Q: The target is a nuclear transport factor 2 family protein from Bacteroidota, possibly one domain of a longer chain. The binder is a 63-residue minibinder. How does the starting design sit?
Target: MDKRAIAEAFSTGNFEPCLPYVTQETIWNTPGEQYLTGKGEIEAFCRTIAAYFASVTTDFRQLGVIEDDSGVAINGTAEFIRDGQLVSRASSCDVYRFDESNRIISIHSYCITERETPMSKKQPA
Starting design: SFEEMSKSEKLDYVLNLQIESVRAVYRLLHELGGENEELKRLASEIVDILNEIFSEIIEEIRQ

Predicted complex (target, then binder):
């Protein structure tokens, strides 16, 4: 897979094809939430969140992608649906750096779960 | 309360709790010096236990 394809798969929760590109040196940092180092920790966390993804349909919308020779940044939104109901919506930005062999050096993830909007409140009028 | 939740609400609550629990373990490991091999092994063991427990709870809810 090329760098952009790896990043797009990882950002949409399709982790399995990405795991061969994760090394013992790879860092996955979600500031303020978790800091994962190495293939073992990253695979374990991917398995944990895969249980969540198996319980929902994910509608990911890529808002943009920026790439250069060594990196990819993906900005998007995700809607998670269970039994026909929207259960969560999030905005994300994931920043990837790769080595010359397309191994992942680092992933920096920024995920913001969207708050209830005024339209989801009951309105008497 | 949990018992008044729908099946979908119960799954969402438990799955998110699983994710947050595993995040907390790795955040603690990182703050205590994540290069310590014994701490890394203990964190891995705790994560395996958490995932096993949550898997059982999730299967029970789906019944």
């Amino acid at each position: 897979m090329d760098k952009r394809a790896i990043a797009e798969a990882f950002s949409t929760g399709n982790f399995e094809p990405c795991l061969p590109y994760v090394t013992q040196e790879t860092i996955w940092n979600t500031p303020g939430e978790q800091y994962l180092t190495g293939k073992g920790e990253i695979e374990a966390f991917c398995r944990t969140i895969a249980a969540y993804f198996a319980s929902v349909t994910t509608d990911f919308r890529q808002l943009g992608v920026i790439e250069d020779d060594s990196g990819v940044a993906i900005n998007g939104t995700a809607e998670f649906i269970r039994d026909g109901q929207l259960v969560s919506r999030a905005s994300s930005c994931d920043v990837y750096r790769f080595d010359e062999s397309n191994r992942i050096i680092s992933i920096h993830s920024y995920c913001i779960t969207e708050r209830e909007t005024p339209m989801s409140k009951k309105q008497p009028a | 309360s949990f018992e008044e939740m729908s099946k979908s609400e119960k799954l969402d609550y438990v799955l998110n709790l699983q994710i947050e629990s595993v995040r907390a373990v790795y955040r603690l490991l990182h703050e205590l010096g994540g290069e310590n091999e014994e701490l890394k092994r203990l964190a891995s063991e705790i994560v395996d236990i958490l995932n096993e427990i949550f898997s059982e709870i999730i299967e029970e809810i789906r019944q």

A: Its first helix does most of the work. Near the start of that helix, S8 packs against the target's R82 and D12 forms a salt bridge with it. Further along, L15 and I19 lie against the target helix that holds F45, I49, A51 and Y52, while Q18 and V22 touch T48. R23 pairs with E33 and hydrogen-bonds to Q34, R27 hydrogen-bonds to the backbone of E33, Y26 packs on L36 and E41, and H30 packs on Y35. From the second helix, N51 hydrogen-bonds to T48. Every structure here, and every gain, loss or tie, is a computed estimate, not a measurement. Whether any of these designs really binds is unknown.

Q: Round one makes two replacements, L15A and I19T. L15 packs on the target's A51 and Y52, and I19 on its F45, I49 and Y52. Is the variant at least as good as the reference?

A: No, it is predicted to fall far short, so the starting design stays the reference. A15 keeps only Y52 and T19 only F45. New polar contacts appear elsewhere, including a salt bridge from the binder's D48 to the target's R47. The likely reason is lost bulk: both new side chains are smaller and cover less of the target's nonpolar surface.

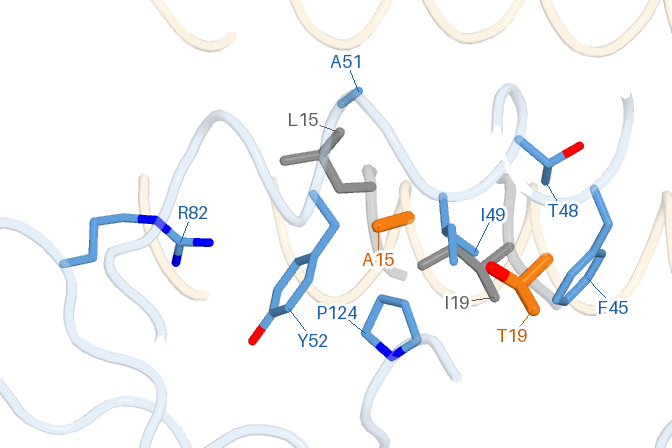
L15A and I19T beside the target's F45, I49, A51 and Y52, with the old side chains gray, the new ones orange and the target's residues blue. These views use one predicted model apiece and draw its polar contacts as dashes; the discussion ignores those that don't recur across predictions.

Q: Next come D12L, I19Y and H30S together. D12 holds its salt bridge with the target's R82, I19 sits against F45, I49 and Y52, and H30 packs on Y35. Upgrade or downgrade for binding?

A: A large downgrade, by prediction, and the reference is unchanged. The model settles on no reliable placement for this variant, so there are no new contacts to read. One plausible contributor is D12L, since leucine has no charge to offer R82, but the three replacements can't be separated.

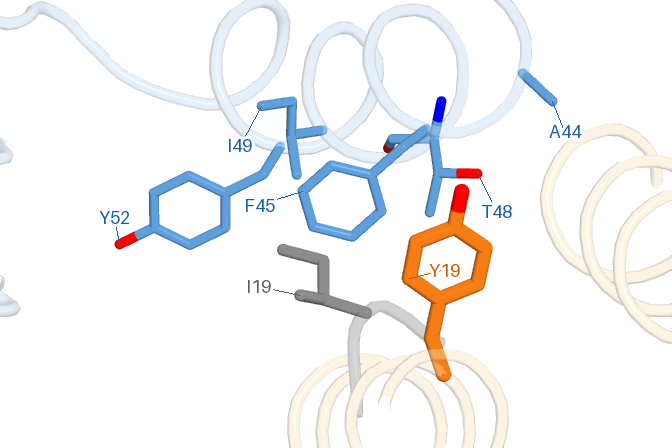
I19Y, laid onto the earlier design's pose, near the target's F45, T48, I49 and Y52.

Q: Now S8R, I19V and L29E. S8 packs on the target's R82, I19 is in its usual place against F45, I49 and Y52, and L29 only grazes E41. Is this predicted to improve on the reference?

A: No, it is predicted to be a big step backward, and the reference holds. R8 still packs on R82, and V19 keeps F45 and I49 but loses Y52. The binder's K40 gains a salt bridge with the target's E41, while R27 loses its hydrogen bond to the backbone of E33. A likely problem is E29, which puts a negative charge close to the negative E41.

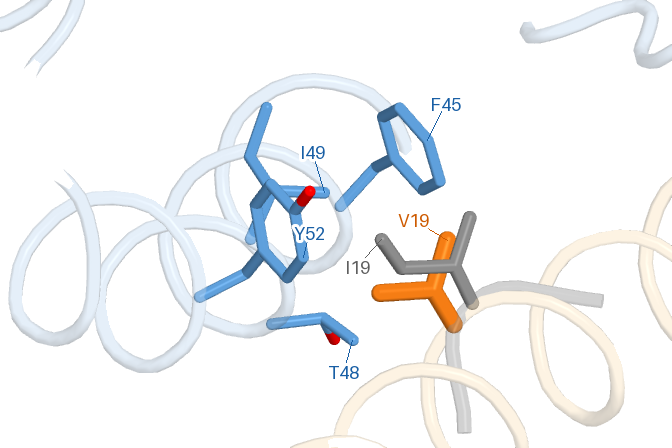
I19V beside the target's F45, T48, I49 and Y52.

Q: Round four pairs Y26L with H30R. Y26 packs on the target's L36 and E41, and H30 on its Y35. Does the variant clear the bar set by the reference?

A: No, it is predicted to come out plainly worse, so neither replacement is kept. The contacts don't explain why: L26 still reaches L36 and E41 and adds F45, and R30 still packs on Y35 while gaining a hydrogen bond to its backbone. The loss of tyrosine's aromatic ring is one possibility, no more.

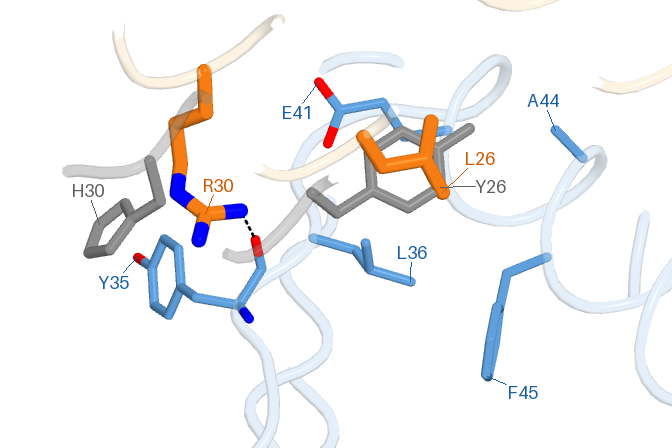
Y26L and H30R near the target's Y35, L36, E41 and F45.

Q: Then S8Q, D12R and R27Y. S8 and D12 both meet the target's R82, D12 through a salt bridge, and R27 hydrogen-bonds to the backbone of E33. Is that an upgrade or a downgrade?

A: A downgrade, and a large one in the predictions; the reference stays put. Again the modelled complex is too uncertain to list contacts. D12R is a reasonable suspect, because it sets a positive charge where the target already has the positive R82.

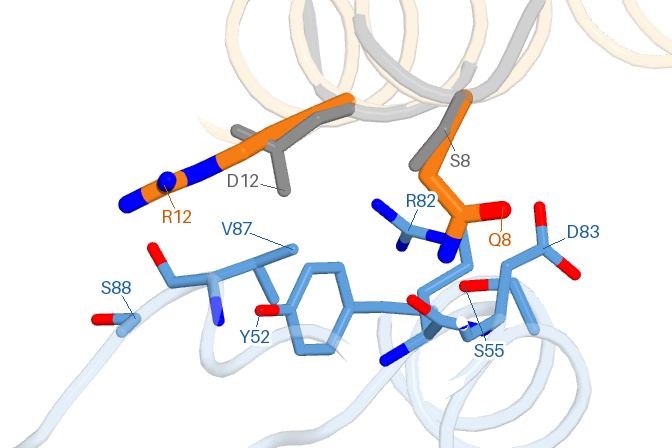
S8Q and D12R, laid onto the earlier design's pose, near the target's Y52, R82, D83 and V87.

Q: Round six tries I19K and R23Q. I19 packs on the target's F45, I49 and Y52. R23 forms a salt bridge with E33, hydrogen-bonds to Q34 and packs on both, as well as on F45. Is the variant expected to be better than the reference?

A: No, it is expected to be plainly worse, and the reference remains. K19 keeps F45 and I49 but not Y52. Q23 hydrogen-bonds to both E33 and Q34 and still packs on F45. What it can't do is carry a positive charge, so the salt bridge with E33 is gone, which probably costs something.

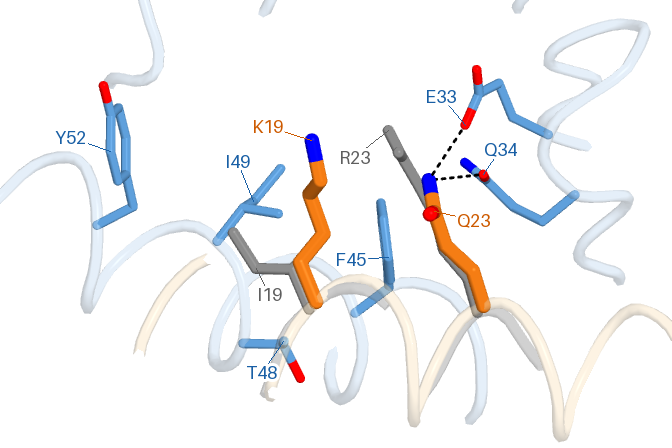
I19K and R23Q beside the target's E33, Q34, F45 and I49.

Q: L15D, Y26Q and V47I are next. L15 packs on the target's A51 and Y52, Y26 on L36 and E41, and V47, in the second helix, lightly touches A44. Does this match the reference or better it?

A: Neither; it is predicted to fall far below, and nothing carries over. D15 gains a hydrogen bond to S55 and a salt bridge with R82, but D12 loses its own salt bridge with R82. Q26 keeps L36 and hydrogen-bonds to the backbone of E41, and I47 packs more fully on A44. The likely lesson is that a charge at 15 is a poor trade for a nonpolar side chain, even with new polar partners.

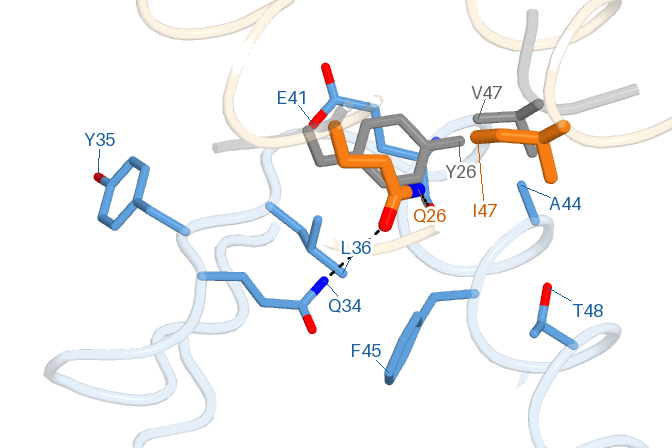
Y26Q and V47I near the target's L36, E41, A44 and F45.

Q: Round eight combines S8N, N16R and N51H. S8 packs on the target's R82, N16 only brushes Y52, and N51 hydrogen-bonds to T48. Upgrade or downgrade?

A: An upgrade, by a plain margin in the predictions. All three replacements carry forward in the new reference. N8 keeps its packing on R82 and adds a hydrogen bond to it, H51 keeps the bond to T48 and also packs on A44, and R16 makes only light contacts. D12 gains a hydrogen bond to Y52. The extra reach of N8 and H51 may help, though the credit can't be divided.

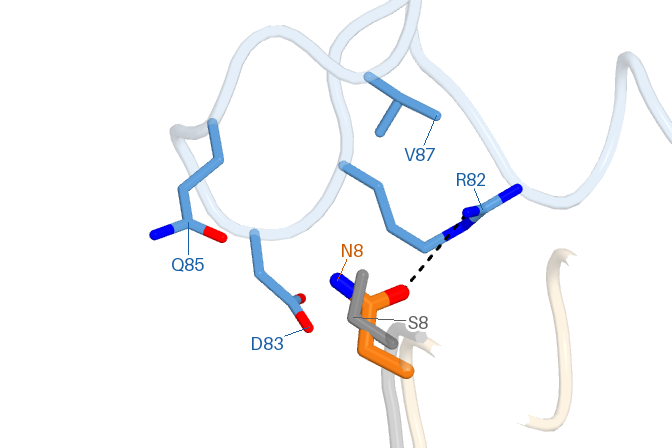
S8N near the target's R82, D83, Q85 and V87.

Q: From that reference, D12P, I19A and L29M. D12 now bonds to both R82 and Y52 of the target, I19 packs on F45, T48 and Y52, and L29 barely reaches E41. Is an improvement predicted?

A: No, a large step backward is predicted, and the round-eight design stays the reference. No dependable pose emerges. Proline is a likely culprit: it tends to disrupt a helix, and it also removes the acid that faces R82.

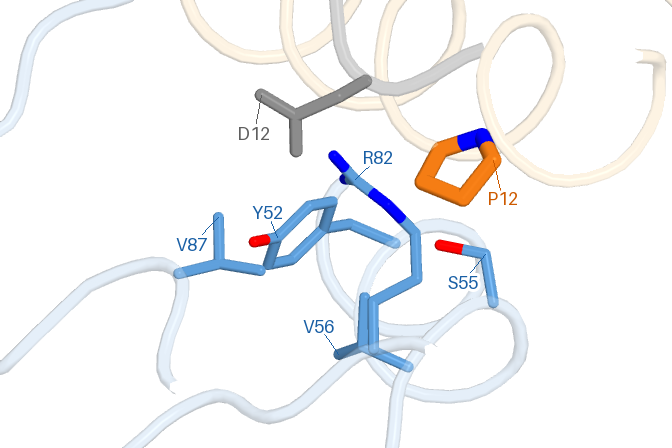
D12P near the target's Y52, S55, R82 and V87.

Q: Next, N8Y, V22Q and H51N, the last restoring the original residue. N8 hydrogen-bonds to the target's R82, V22 packs on F45 and T48, and H51 packs on A44 and bonds to T48. Is it as good as the reference?

A: No, the prediction puts it far behind, and the reference is kept. The model can't place this variant with any certainty. V22Q may contribute, as it swaps a nonpolar side chain for a polar one beside the aromatic F45.

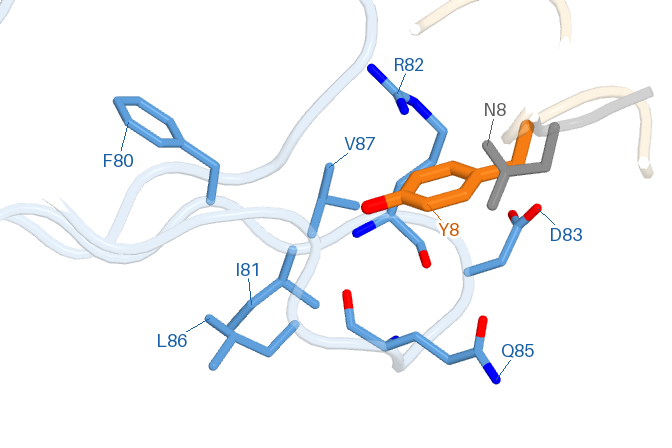
N8Y, laid onto the earlier design's pose, near the target's R82, D83, Q85 and V87.

Q: Two replacements now, L15Q and R23Y. L15 packs on the target's A51 and Y52, and R23 has its salt bridge with E33 and its hydrogen bond to Q34. For binding, up or down?

A: Down, and far down by prediction, so the reference doesn't change. The docked arrangement is once more unreliable. Tyrosine at 23 has no positive charge for E33, which is a probable part of the loss.

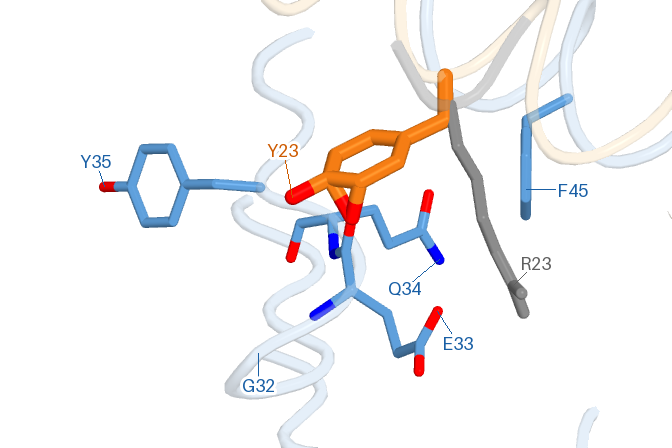
R23Y near the target's E33, Q34, Y35 and F45.

Q: L15M with R27K is a milder pair. L15 has the same A51 and Y52 contacts, and R27 hydrogen-bonds to the backbone of the target's E33. Is it predicted to improve on the reference?

A: No, it is predicted to be plainly worse, and both replacements are dropped. M15 trades A51 for S55 while keeping Y52. K27 makes only faint contact with G32 and E33, and N8 shifts its hydrogen bond from R82 to D83. The missing bond from position 27 to E33 is a likely factor.

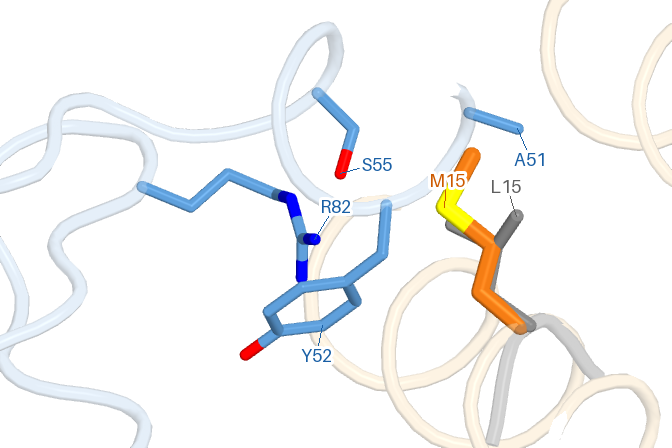
L15M beside the target's A51, Y52, S55 and R82.

Q: Now R27N and H30R. R27 holds the backbone of the target's E33, and H30 packs on Y35. Does this pair reach the reference's level?

A: Yes, and it is predicted to go plainly past it, so N27 and R30 join the reference. N27 keeps the bond to the backbone of E33 and packs on Q34. R30 packs on Y35, hydrogen-bonds to its backbone and forms a salt bridge with E41. That new charge pairing probably helps, though R27N may share the credit. N8 again bonds to D83 in place of R82.

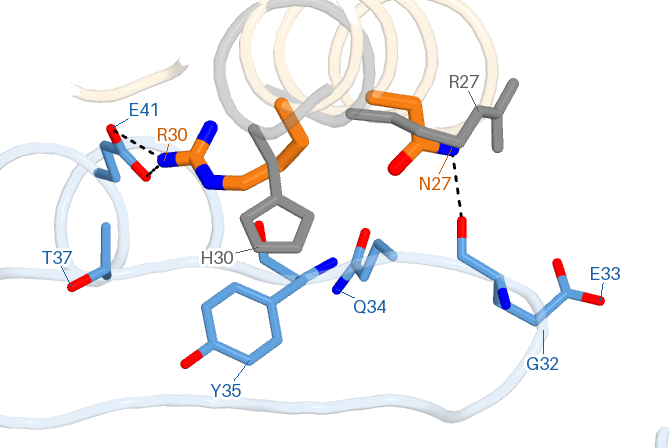
R27N and H30R near the target's E33, Q34, Y35 and E41.

Q: With those in place, L15F and Q18Y. L15 packs on the target's A51 and Y52, and Q18 on T48. Upgrade or downgrade?

A: A plain upgrade, as predicted, and F15 and Y18 enter the reference. F15 keeps A51 and Y52 and adds S55, and Y18 still packs on T48. N8 now bonds to the backbone of R82 and to Q85, and L11 packs on R82. Some contacts go, including I19 against Y52. Larger aromatic side chains probably cover more of the target here, but the two aren't tested apart.

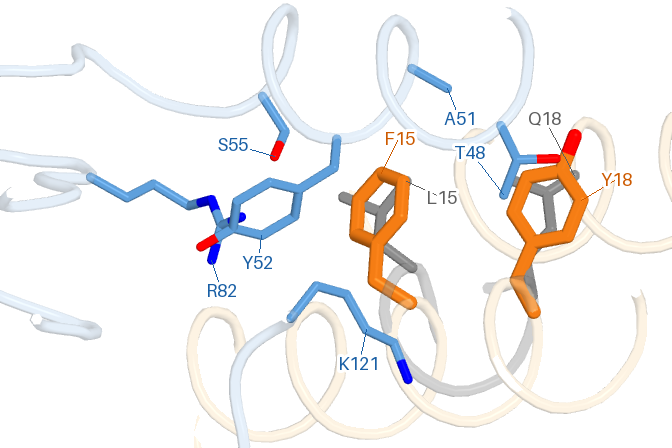
L15F and Q18Y beside the target's T48, A51, Y52 and S55.

Q: Then R16K and R23D. R16 has no steady contact with the target, while R23 pairs with E33, bonds to Q34 and packs on F45. Is the variant forecast to beat the reference?

A: No, the forecast is a large step backward, and the reference is retained. K16 still has no steady contact. D23 packs only on Q34, N27 loses its bond to the backbone of E33, and H51 loses one to the backbone of A44. The likeliest cause is the reversed charge at 23, which sets acid near the acidic E33.

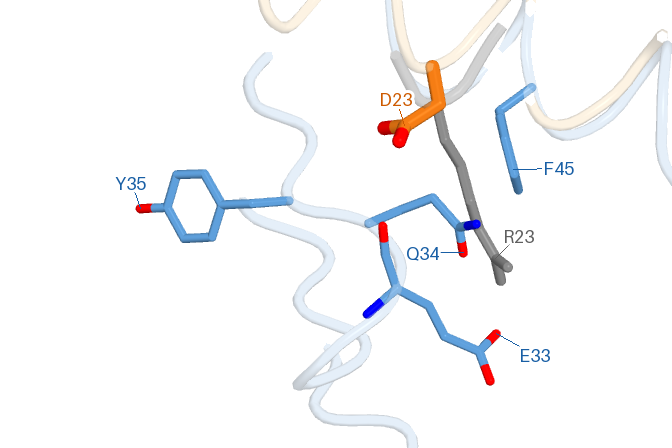
R23D near the target's E33, Q34, Y35 and F45.

Q: And N8P, F15Y and V22S? N8 bonds to the target's Q85 and the backbone of R82, F15 packs on A51, Y52 and S55, and V22 packs on F45. Is this at least level with the reference?

A: No, it is predicted to drop far below, and the reference stands. The binder shifts in its modelled pose. P8 contacts R82 and Q85, with a hydrogen bond to R82 from its own backbone; Y15 keeps F15's contacts and adds R82; S22 still touches F45. H51 loses its contacts with R47 and the backbone of A44. Losing N8's side-chain hydrogen bonds may matter, but the three changes can't be told apart.

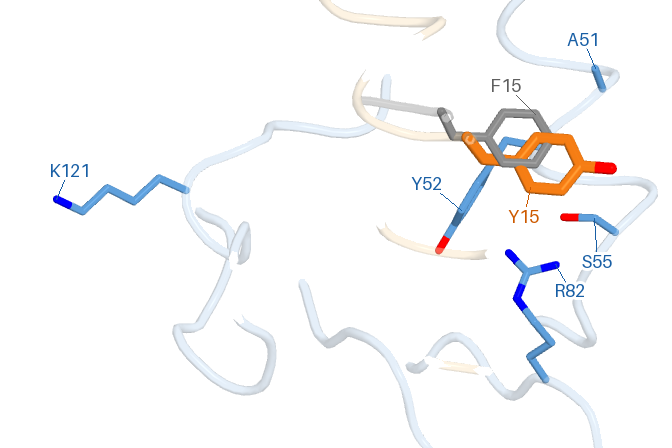
F15Y beside the target's A51, Y52, S55 and R82.

Q: Which design is the overall best, then?

A: The one from the L15F and Q18Y round, which also carries S8N, N16R, N51H, R27N and H30R. It is predicted to be far better than the starting design.
Final design: SFEEMSKNEKLDYVFRLYIESVRAVYNLLRELGGENEELKRLASEIVDILHEIFSEIIEEIRQ

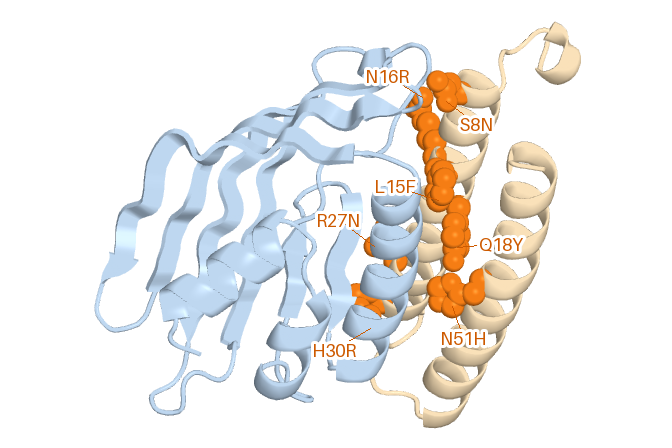
The whole final complex, with the target pale blue, the binder pale orange and the side chains that differ from the start shown as orange spheres.

Q: What does this target want from a binder?

A: The predictions favor one helix with a nonpolar middle and polar or charged side chains matched to its surroundings. Most replacements were tried in groups, so these are leanings, not proofs.

Position 15 favors a large nonpolar side chain against the target's A51 and Y52. Phenylalanine is in the best design, while alanine, aspartate, glutamine, methionine and tyrosine all appear in losing groups. Keep isoleucine at 19 and valine at 22, facing F45; no group that changes either one wins. Tyrosine at 18 suits T48, and tyrosine at 26 is best left alone.

Arginine at 23 looks central, pairing with E33; glutamine, tyrosine and aspartate there all sit in losing groups. At 27, asparagine holds the backbone of E33. Arginine at 30 can pair with E41, though it loses alongside Y26L and wins alongside R27N. Asparagine at 8 suits the stretch from R82 to Q85, and histidine at 51 adds contacts from the second helix.

Avoid acids near E33 and E41, added positive charge near R82, proline within the first helix, and small or polar side chains where the helix meets F45, A51 and Y52.